How does a small protein get a grip on a surface where greasy side chains sit among charged and polar ones? It has to cover the former without burying the latter unpartnered. That was the problem posed by our target, a DUF2794 domain-containing protein from Alphaproteobacteria, at a site made mostly of strands and loops. The binder was a nanobody.

The target sequence was: MSVKLKSEFSSFQRLELHMIQSVYGRGVAAGIWKDYAIDIGQAVAVFSIYRNASEVPVYQVIKDPKLRNKQGQYRVVTQTGQILKRGDDLKQVLKSLDKFQTHLSVV

The starting nanobody was: QVQLVESGGGLVQAGGSLRLSCAASGFTFSGNPVAWYRQAPGKEREWVAAIFLGNNAAKYADSVKGRFTISRDNAKNTVYLQMNSLKPEDTAVYYCYVNYDSEYWGQGTQVTVSA

Computed backbone of the complex, before any changes:
Amino acid sequence: MSVKLKSEFSSFQRLELHMIQSVYGRGVAAGIWKDYAIDIGQAVAVFSIYRNASEVPVYQVIKDPKLRNKQGQYRVVTQTGQILKRGDDLKQVLKSLDKFQTHLSVV
Amino acid sequence: QVQLVESGGGLVQAGGSLRLSCAASGFTFSGNPVAWYRQAPGKEREWVAAIFLGNNAAKYADSVKGRFTISRDNAKNTVYLQMNSLKPEDTAVYYCYVNYDSEYWGQGTQVTVSA
């Protein structure tokens, strides 16, 4: 059984989770959001960020290994279903969430 | 090749109901957030509703909240928009939207609500 196949298709790796939770934690400290959930699906892994646990997620960080080396295996999705940022570099993708935490920016 | 096909539009009197469908081929809705947008003549395309991964949580524009319900049937690879208590202001072409390996829009389905 290939460990590479399982980890590429369905879960966040330890280093990925550390990066996402670091950004998430800064938003908690800033009072922007309060809760998260992680869902491991057959095709994708999803980190959902909530203003309140009983509400719709305000952002989702999605990992889809099938898009690696294409449009990018990571993306941040808003409440309208639109993508703020996508790519293969998770640190760069997560910068879209940091911009909302510190000040508004227009690209 | 990804294709999105909307159906279920038509002419309806104010206060009536319609259910729109968006059937997908070449990809599965179960792995991606899905949204509905609409565009009235002479106006910009506006977001209407989205359904997310995980627990199928849904978000709605304020103008349709309480009247529209988005849902997903993974067995049929189809997303629905149940539209109740329709108003003339809901008249528009309705599009389903996904962003998977590219942005995909359906061709749209016309909804016309008469006074």

Every structure and outcome here was a prediction model's judgment of the interface, not a laboratory measurement. Numbering runs sequentially along each chain, without an antibody scheme. Each trial was compared with the baseline, the best design up to that point. At the outset, that was a nanobody the model could not place on the target with confidence.

## Trial 1: Y100S

We begin in the binder's CDR3, where Y100S lowered predicted affinity. The substitution traded a large aromatic side chain for a small polar one. Neither design had a reliable pose, so no particular contact could explain the drop.

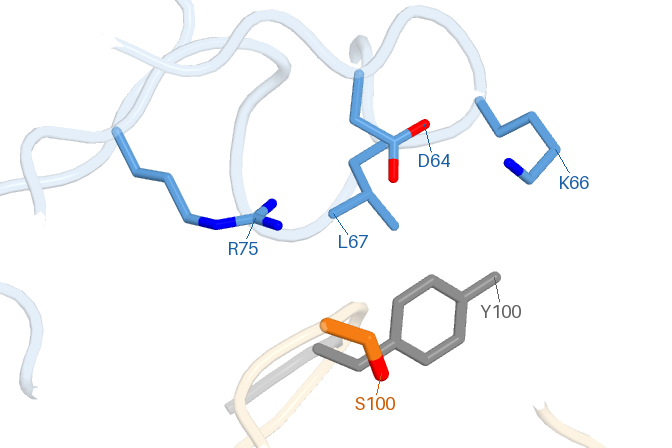
Y100S near target D64, K66, L67 and R75, with the old side chain gray, the new one orange and target residues blue. Only one of the repeated predictions is pictured each time, with dashes for its possible hydrogen bonds; the discussion ignores those that don't recur across predictions.

## Trial 2: Y100N

With Y100N, the nanobody was again less likely to bind, by the model. Its placement remained uncertain. Serine and asparagine can both form hydrogen bonds, so polarity alone apparently could not replace tyrosine, which stayed.

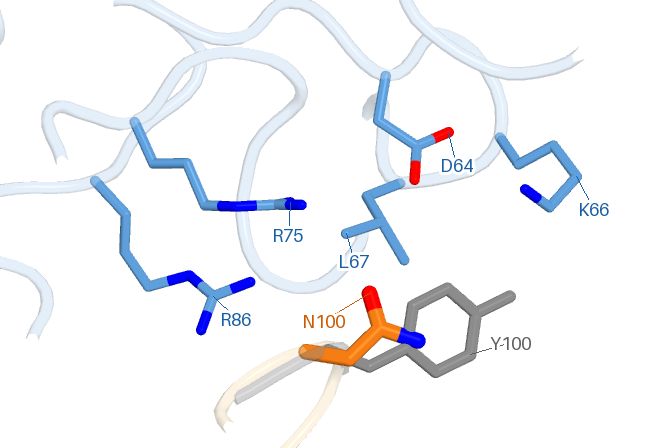
Y100N with target D64, K66, L67, R75 and R86.

## Trial 3: L53Y

In CDR2, L53Y left predicted affinity about the same. Swapping a branched hydrocarbon for an aromatic ring did not settle the pose, so the tie revealed little about the fit of either. Leucine was retained.

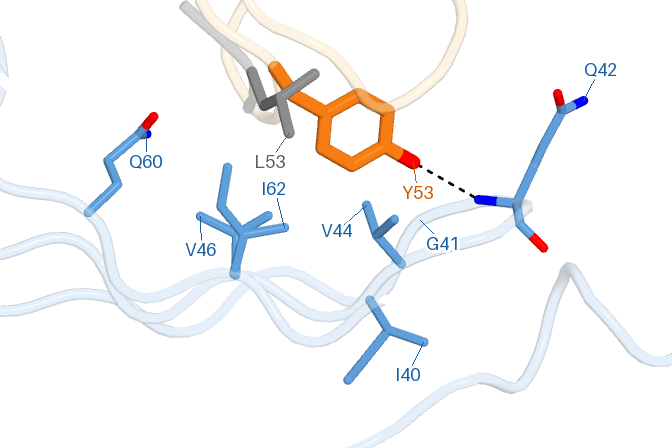
L53Y with target V44, V46, Q60 and I62.

## Trial 4: N32A

The CDR1 substitution N32A raised predicted affinity. The model now placed the nanobody with confidence, with the new alanine just grazing target R75. So light a contact hardly explained the gain; perhaps the smaller side chain let the loop settle more easily. This design became the baseline.

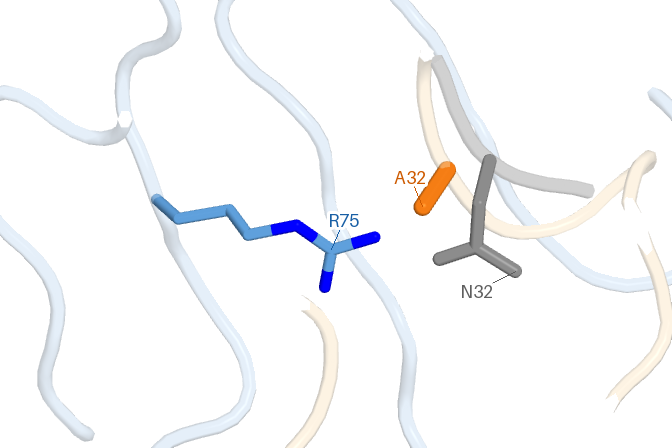
N32A beside target R75.

## Trial 5: N55Q

Back in CDR2, N55Q made no real difference to predicted affinity. Asparagine had brushed target Y50, and the longer glutamine brushed both Y50 and D39. Extra reach at the edge of the interface seemed to buy nothing, and the baseline stood.

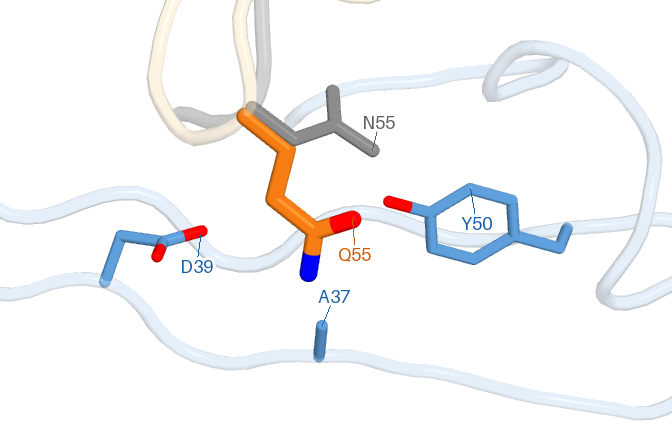
N55Q with target A37, D39 and Y50.

## Trial 6: D101Q

By the model, D101Q in CDR3 made the nanobody far less likely to bind. Aspartate had rested against target Q71, with a backbone hydrogen bond between the two. With glutamine, which is longer and uncharged, the pose became unreliable. A backbone bond could in principle have survived the swap, so aspartate's charge or its influence on loop shape may have mattered. It was kept.

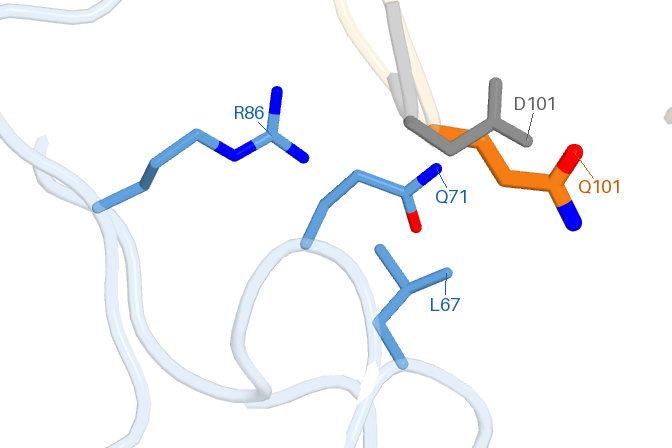
D101Q with target L67, Q71 and R86.

## Trial 7: S102N

One position along, S102N left the predicted likelihood of binding essentially unchanged. Serine had only skimmed target R86, and asparagine made no consistent target contact. There was apparently little to lose, and the substitution was not adopted.

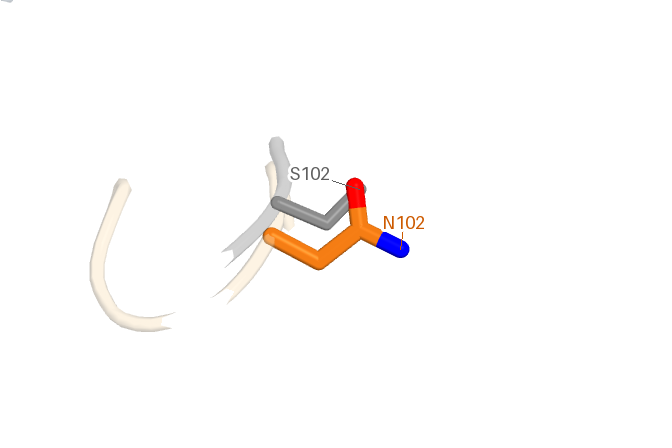
S102N, with no target residue close enough to be drawn.

## Trial 8: L53Q

Predicted affinity was far lower with L53Q. In the baseline, the binder's leucine lay against target V46 and I62, with a backbone hydrogen bond to target Q60. With glutamine, the model lost confidence in the pose. Valine and isoleucine side chains offer an amide no hydrogen-bonding partner, so this patch probably needed a largely nonpolar cover. Leucine stayed.

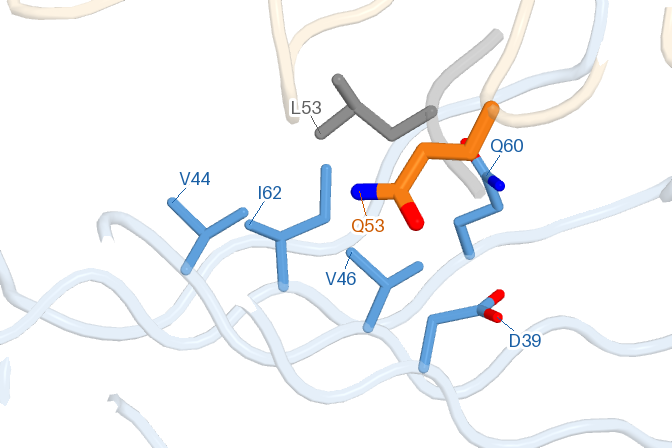
L53Q with target V46, Q60 and I62.

## Trial 9: S102A

S102A had no appreciable effect on predicted affinity. Alanine skimmed target R86 just as serine had. Taken with the asparagine result, this suggested that the hydroxyl was dispensable and the position peripheral. The baseline was unchanged.

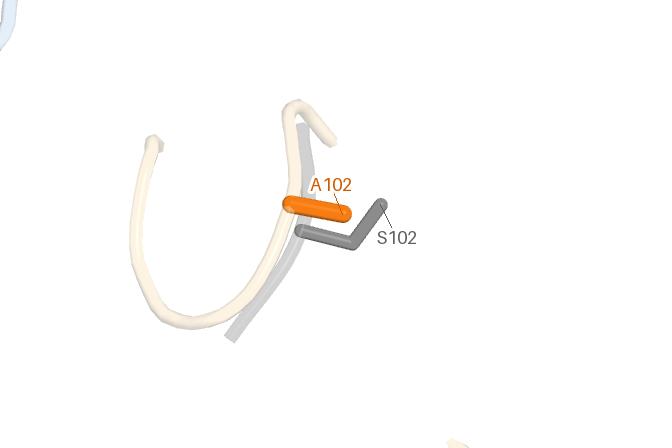
S102A, with no target residue near enough to appear.

## Trial 10: F52M

The model judged the nanobody more likely to bind with F52M in CDR2. Phenylalanine and methionine both packed against target Q60 and Q79, while elsewhere binder Y100 gained packing against target D64. A flexible, unbranched side chain may have fitted between the glutamines better than a rigid ring, letting the whole nanobody sit a little differently. F52M joined N32A in the baseline.

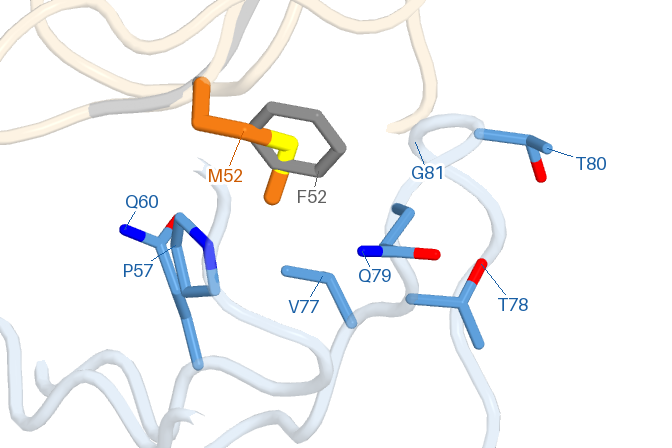
F52M with target P57, Q60, V77, T78 and Q79.

## Trial 11: N55T

Predicted affinity held roughly level with N55T. Asparagine had lightly touched target D39, Y50 and E55; threonine touched D39, Y50 and P57 just as lightly. As with glutamine, the substitution merely rearranged glancing contacts, and it was set aside.

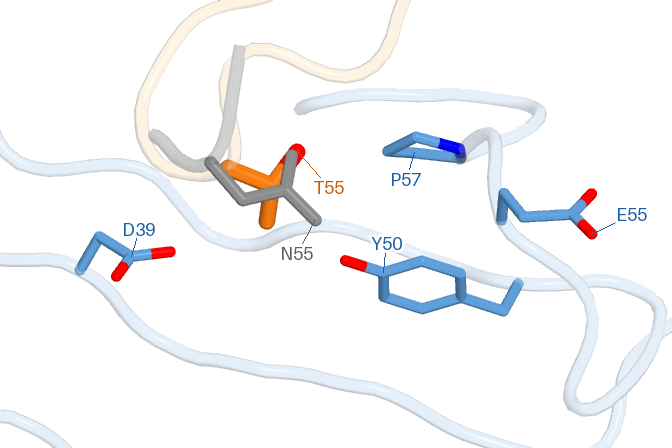
N55T with target D39, Y50, E55 and P57.

## Trial 12: S30G

In CDR1, S30G left the nanobody about as likely to bind, by the model. Serine had grazed target A43 and V44, whereas glycine grazed only V44. Binder P33 picked up packing against target G81, but with no net benefit, so serine remained.

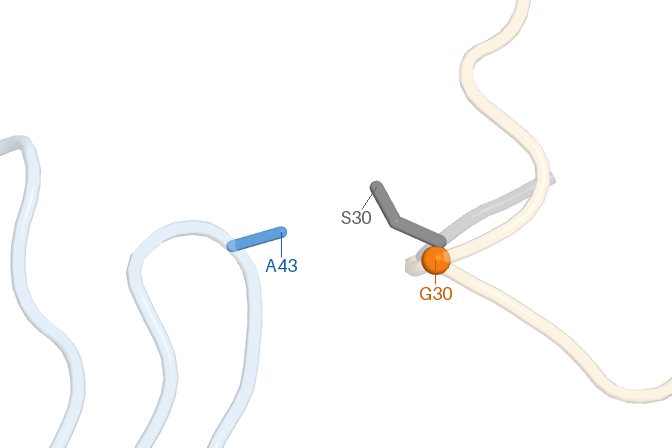
S30G beside target A43.

## Trial 13: G31A and A57F

Made together, G31A in CDR1 and A57F in CDR2 gave a far higher predicted affinity. Binder A31 kept glycine's backbone hydrogen bond to target R75 and added packing against target V44. At binder position 57, alanine had lain against target V56, and phenylalanine lay against target P57 instead. Elsewhere, binder T28 gained a hydrogen bond to target K66, binder P33 packed on target G81, and binder M52 reached target Y59.

Both substitutions made chemical sense: a methyl group suits a neighboring valine, and aromatic rings stack well on proline. This trial could not divide the credit, and both entered the baseline.

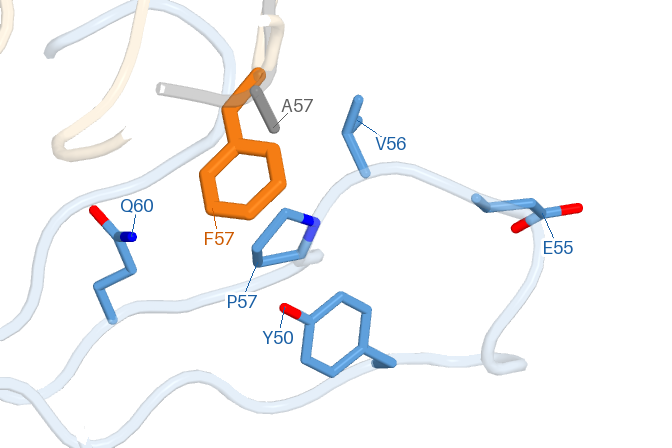
A57F with target Y50, V56, P57 and Q60.

## Trial 14: F57I

F57I sent predicted affinity sharply lower. Isoleucine still packed against target P57, and binder K59 gained contact with target V56. However, binder M52 lost its packing on target P57, binder P33 left target G81, and framework W47 lost its hydrogen bond to the backbone of target T80. Being hydrophobic was evidently not enough; the flat ring may have helped to seat its neighbors. Phenylalanine was kept.

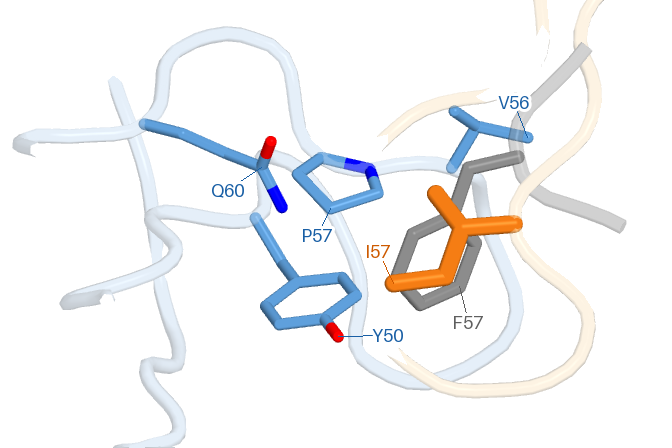
F57I with target Y50, V56, P57 and Q60.

## Trial 15: S30G and M52L

Combining S30G with M52L made the nanobody much less likely to bind, according to the model. Position 30 stayed marginal, with serine grazing target A43 and glycine grazing A43 and V44. But where methionine had spread across target P57, Y59, Q60, V77, T78 and Q79, leucine packed only on Q60 and Q79. Binder F57 gained target Y50, while binder T28 lost its hydrogen bond to target K66 and binder Y100 lost its packing on target R75.

Since S30G alone had been neutral on an earlier baseline, the shorter, branched leucine was the likelier cause, though it was not tested alone. Neither substitution was kept.

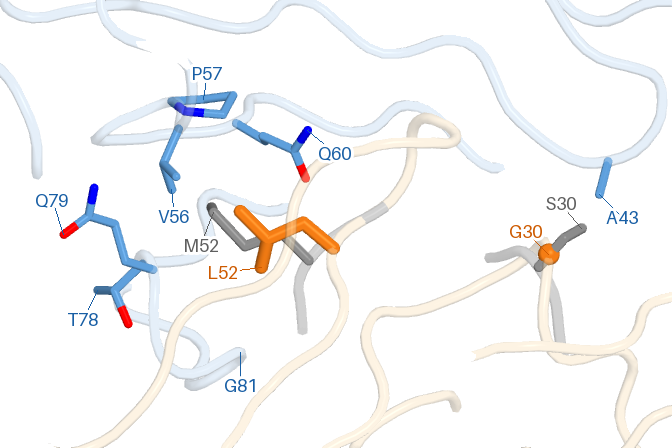
M52L and S30G with target A43, P57, Q60, T78 and Q79.

## Trial 16: A32N and F57P

Predicted affinity fell when A32N was paired with F57P. The restored asparagine hydrogen-bonded to target R75, which alanine had only brushed, and the binder's new proline packed on target V56 as well as target P57. Binder Y100 gained a backbone hydrogen bond with target R75, and binder K59 met target V56.

Against that, binder P33 shifted from target G81 to I62, binder M52 lost target Y59, and binder W47 lost its bond to the target's T80 backbone. The echoes of F57I suggested a cost to removing the ring, but the two substitutions could not be separated. New hydrogen bonds had not ensured a better design, and the baseline held.

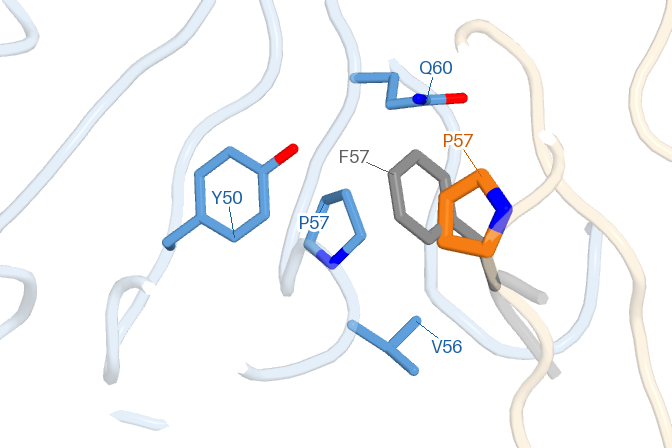
F57P with target Y50, V56, P57 and Q60.

## Trial 17: Y100F

With Y100F, predicted affinity was much lower. The binder's tyrosine had hydrogen-bonded to target D64, packed against target D64, L67 and R75, and made a backbone hydrogen bond with target R86. Removing just its hydroxyl left no dependable pose. Together with the serine and asparagine results, this implied that the position needed both the ring and its polar tip. Tyrosine stayed.

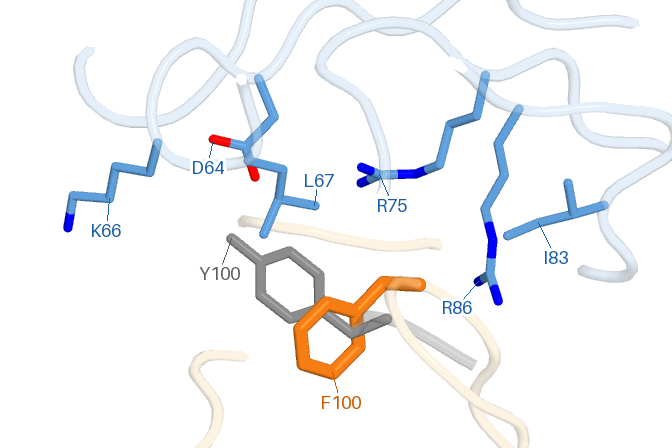
Y100F with target D64, L67, R75 and R86.

## Trial 18: L53N

L53N left the nanobody far less likely to bind, by the model. Leucine had covered target V46 and I62 and made its backbone hydrogen bond with target Q60; asparagine gave no trustworthy pose. It is close to leucine in shape, so polarity was the likely problem, as with glutamine. Tyrosine's earlier tie fitted that reading, given its large nonpolar face, although neither design in that comparison had a settled pose. Leucine was retained.

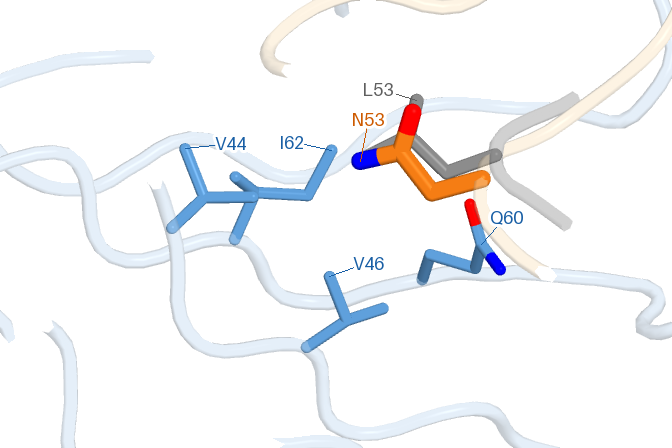
L53N with target V44, V46, Q60 and I62.

## What the target favored

The best design came from trial 13 and carried G31A, N32A, F52M and A57F. It had a confidently modelled interface and a far higher predicted affinity than the start.

Its sequence was: QVQLVESGGGLVQAGGSLRLSCAASGFTFSAAPVAWYRQAPGKEREWVAAIMLGNNFAKYADSVKGRFTISRDNAKNTVYLQMNSLKPEDTAVYYCYVNYDSEYWGQGTQVTVSA

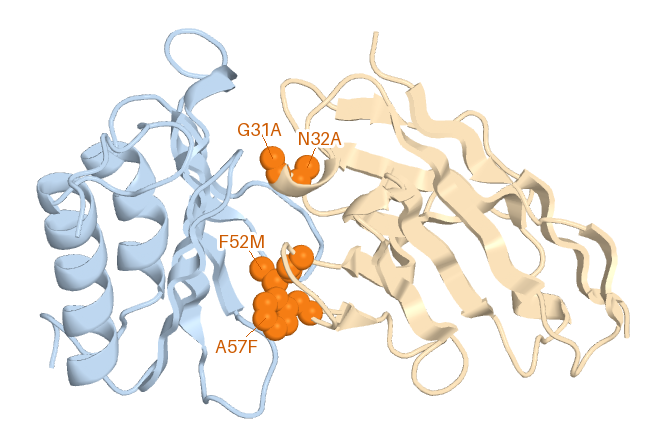
The final complex, with the target pale blue, the binder pale orange and side chains that differ from the start as orange spheres.

In the binder's CDR2, the predictions favored flexible methionine at 52 across the target's strands and adjoining loop, nonpolar leucine at 53 over target V46 and I62, and an aromatic ring at 57 against target P57. In CDR3, they favored tyrosine at 100, with a hydrogen bond to target D64, and aspartate at 101 beside target Q71. In CDR1, they favored alanine at 32 and, with less certainty because it was never tested alone, at 31.

Supporting contacts, not probed by substitution, included hydrogen bonds from binder T28 to target K66 and from framework Y37 and W47 to target Q82 and the T80 backbone. Binder positions 30, 55 and 102 looked tolerant but offered no gain.

The predictions argued against amides at 53, isoleucine at 57, glutamine at 101, probably leucine at 52, and any substitution at 100 that gave up either the ring or its hydroxyl.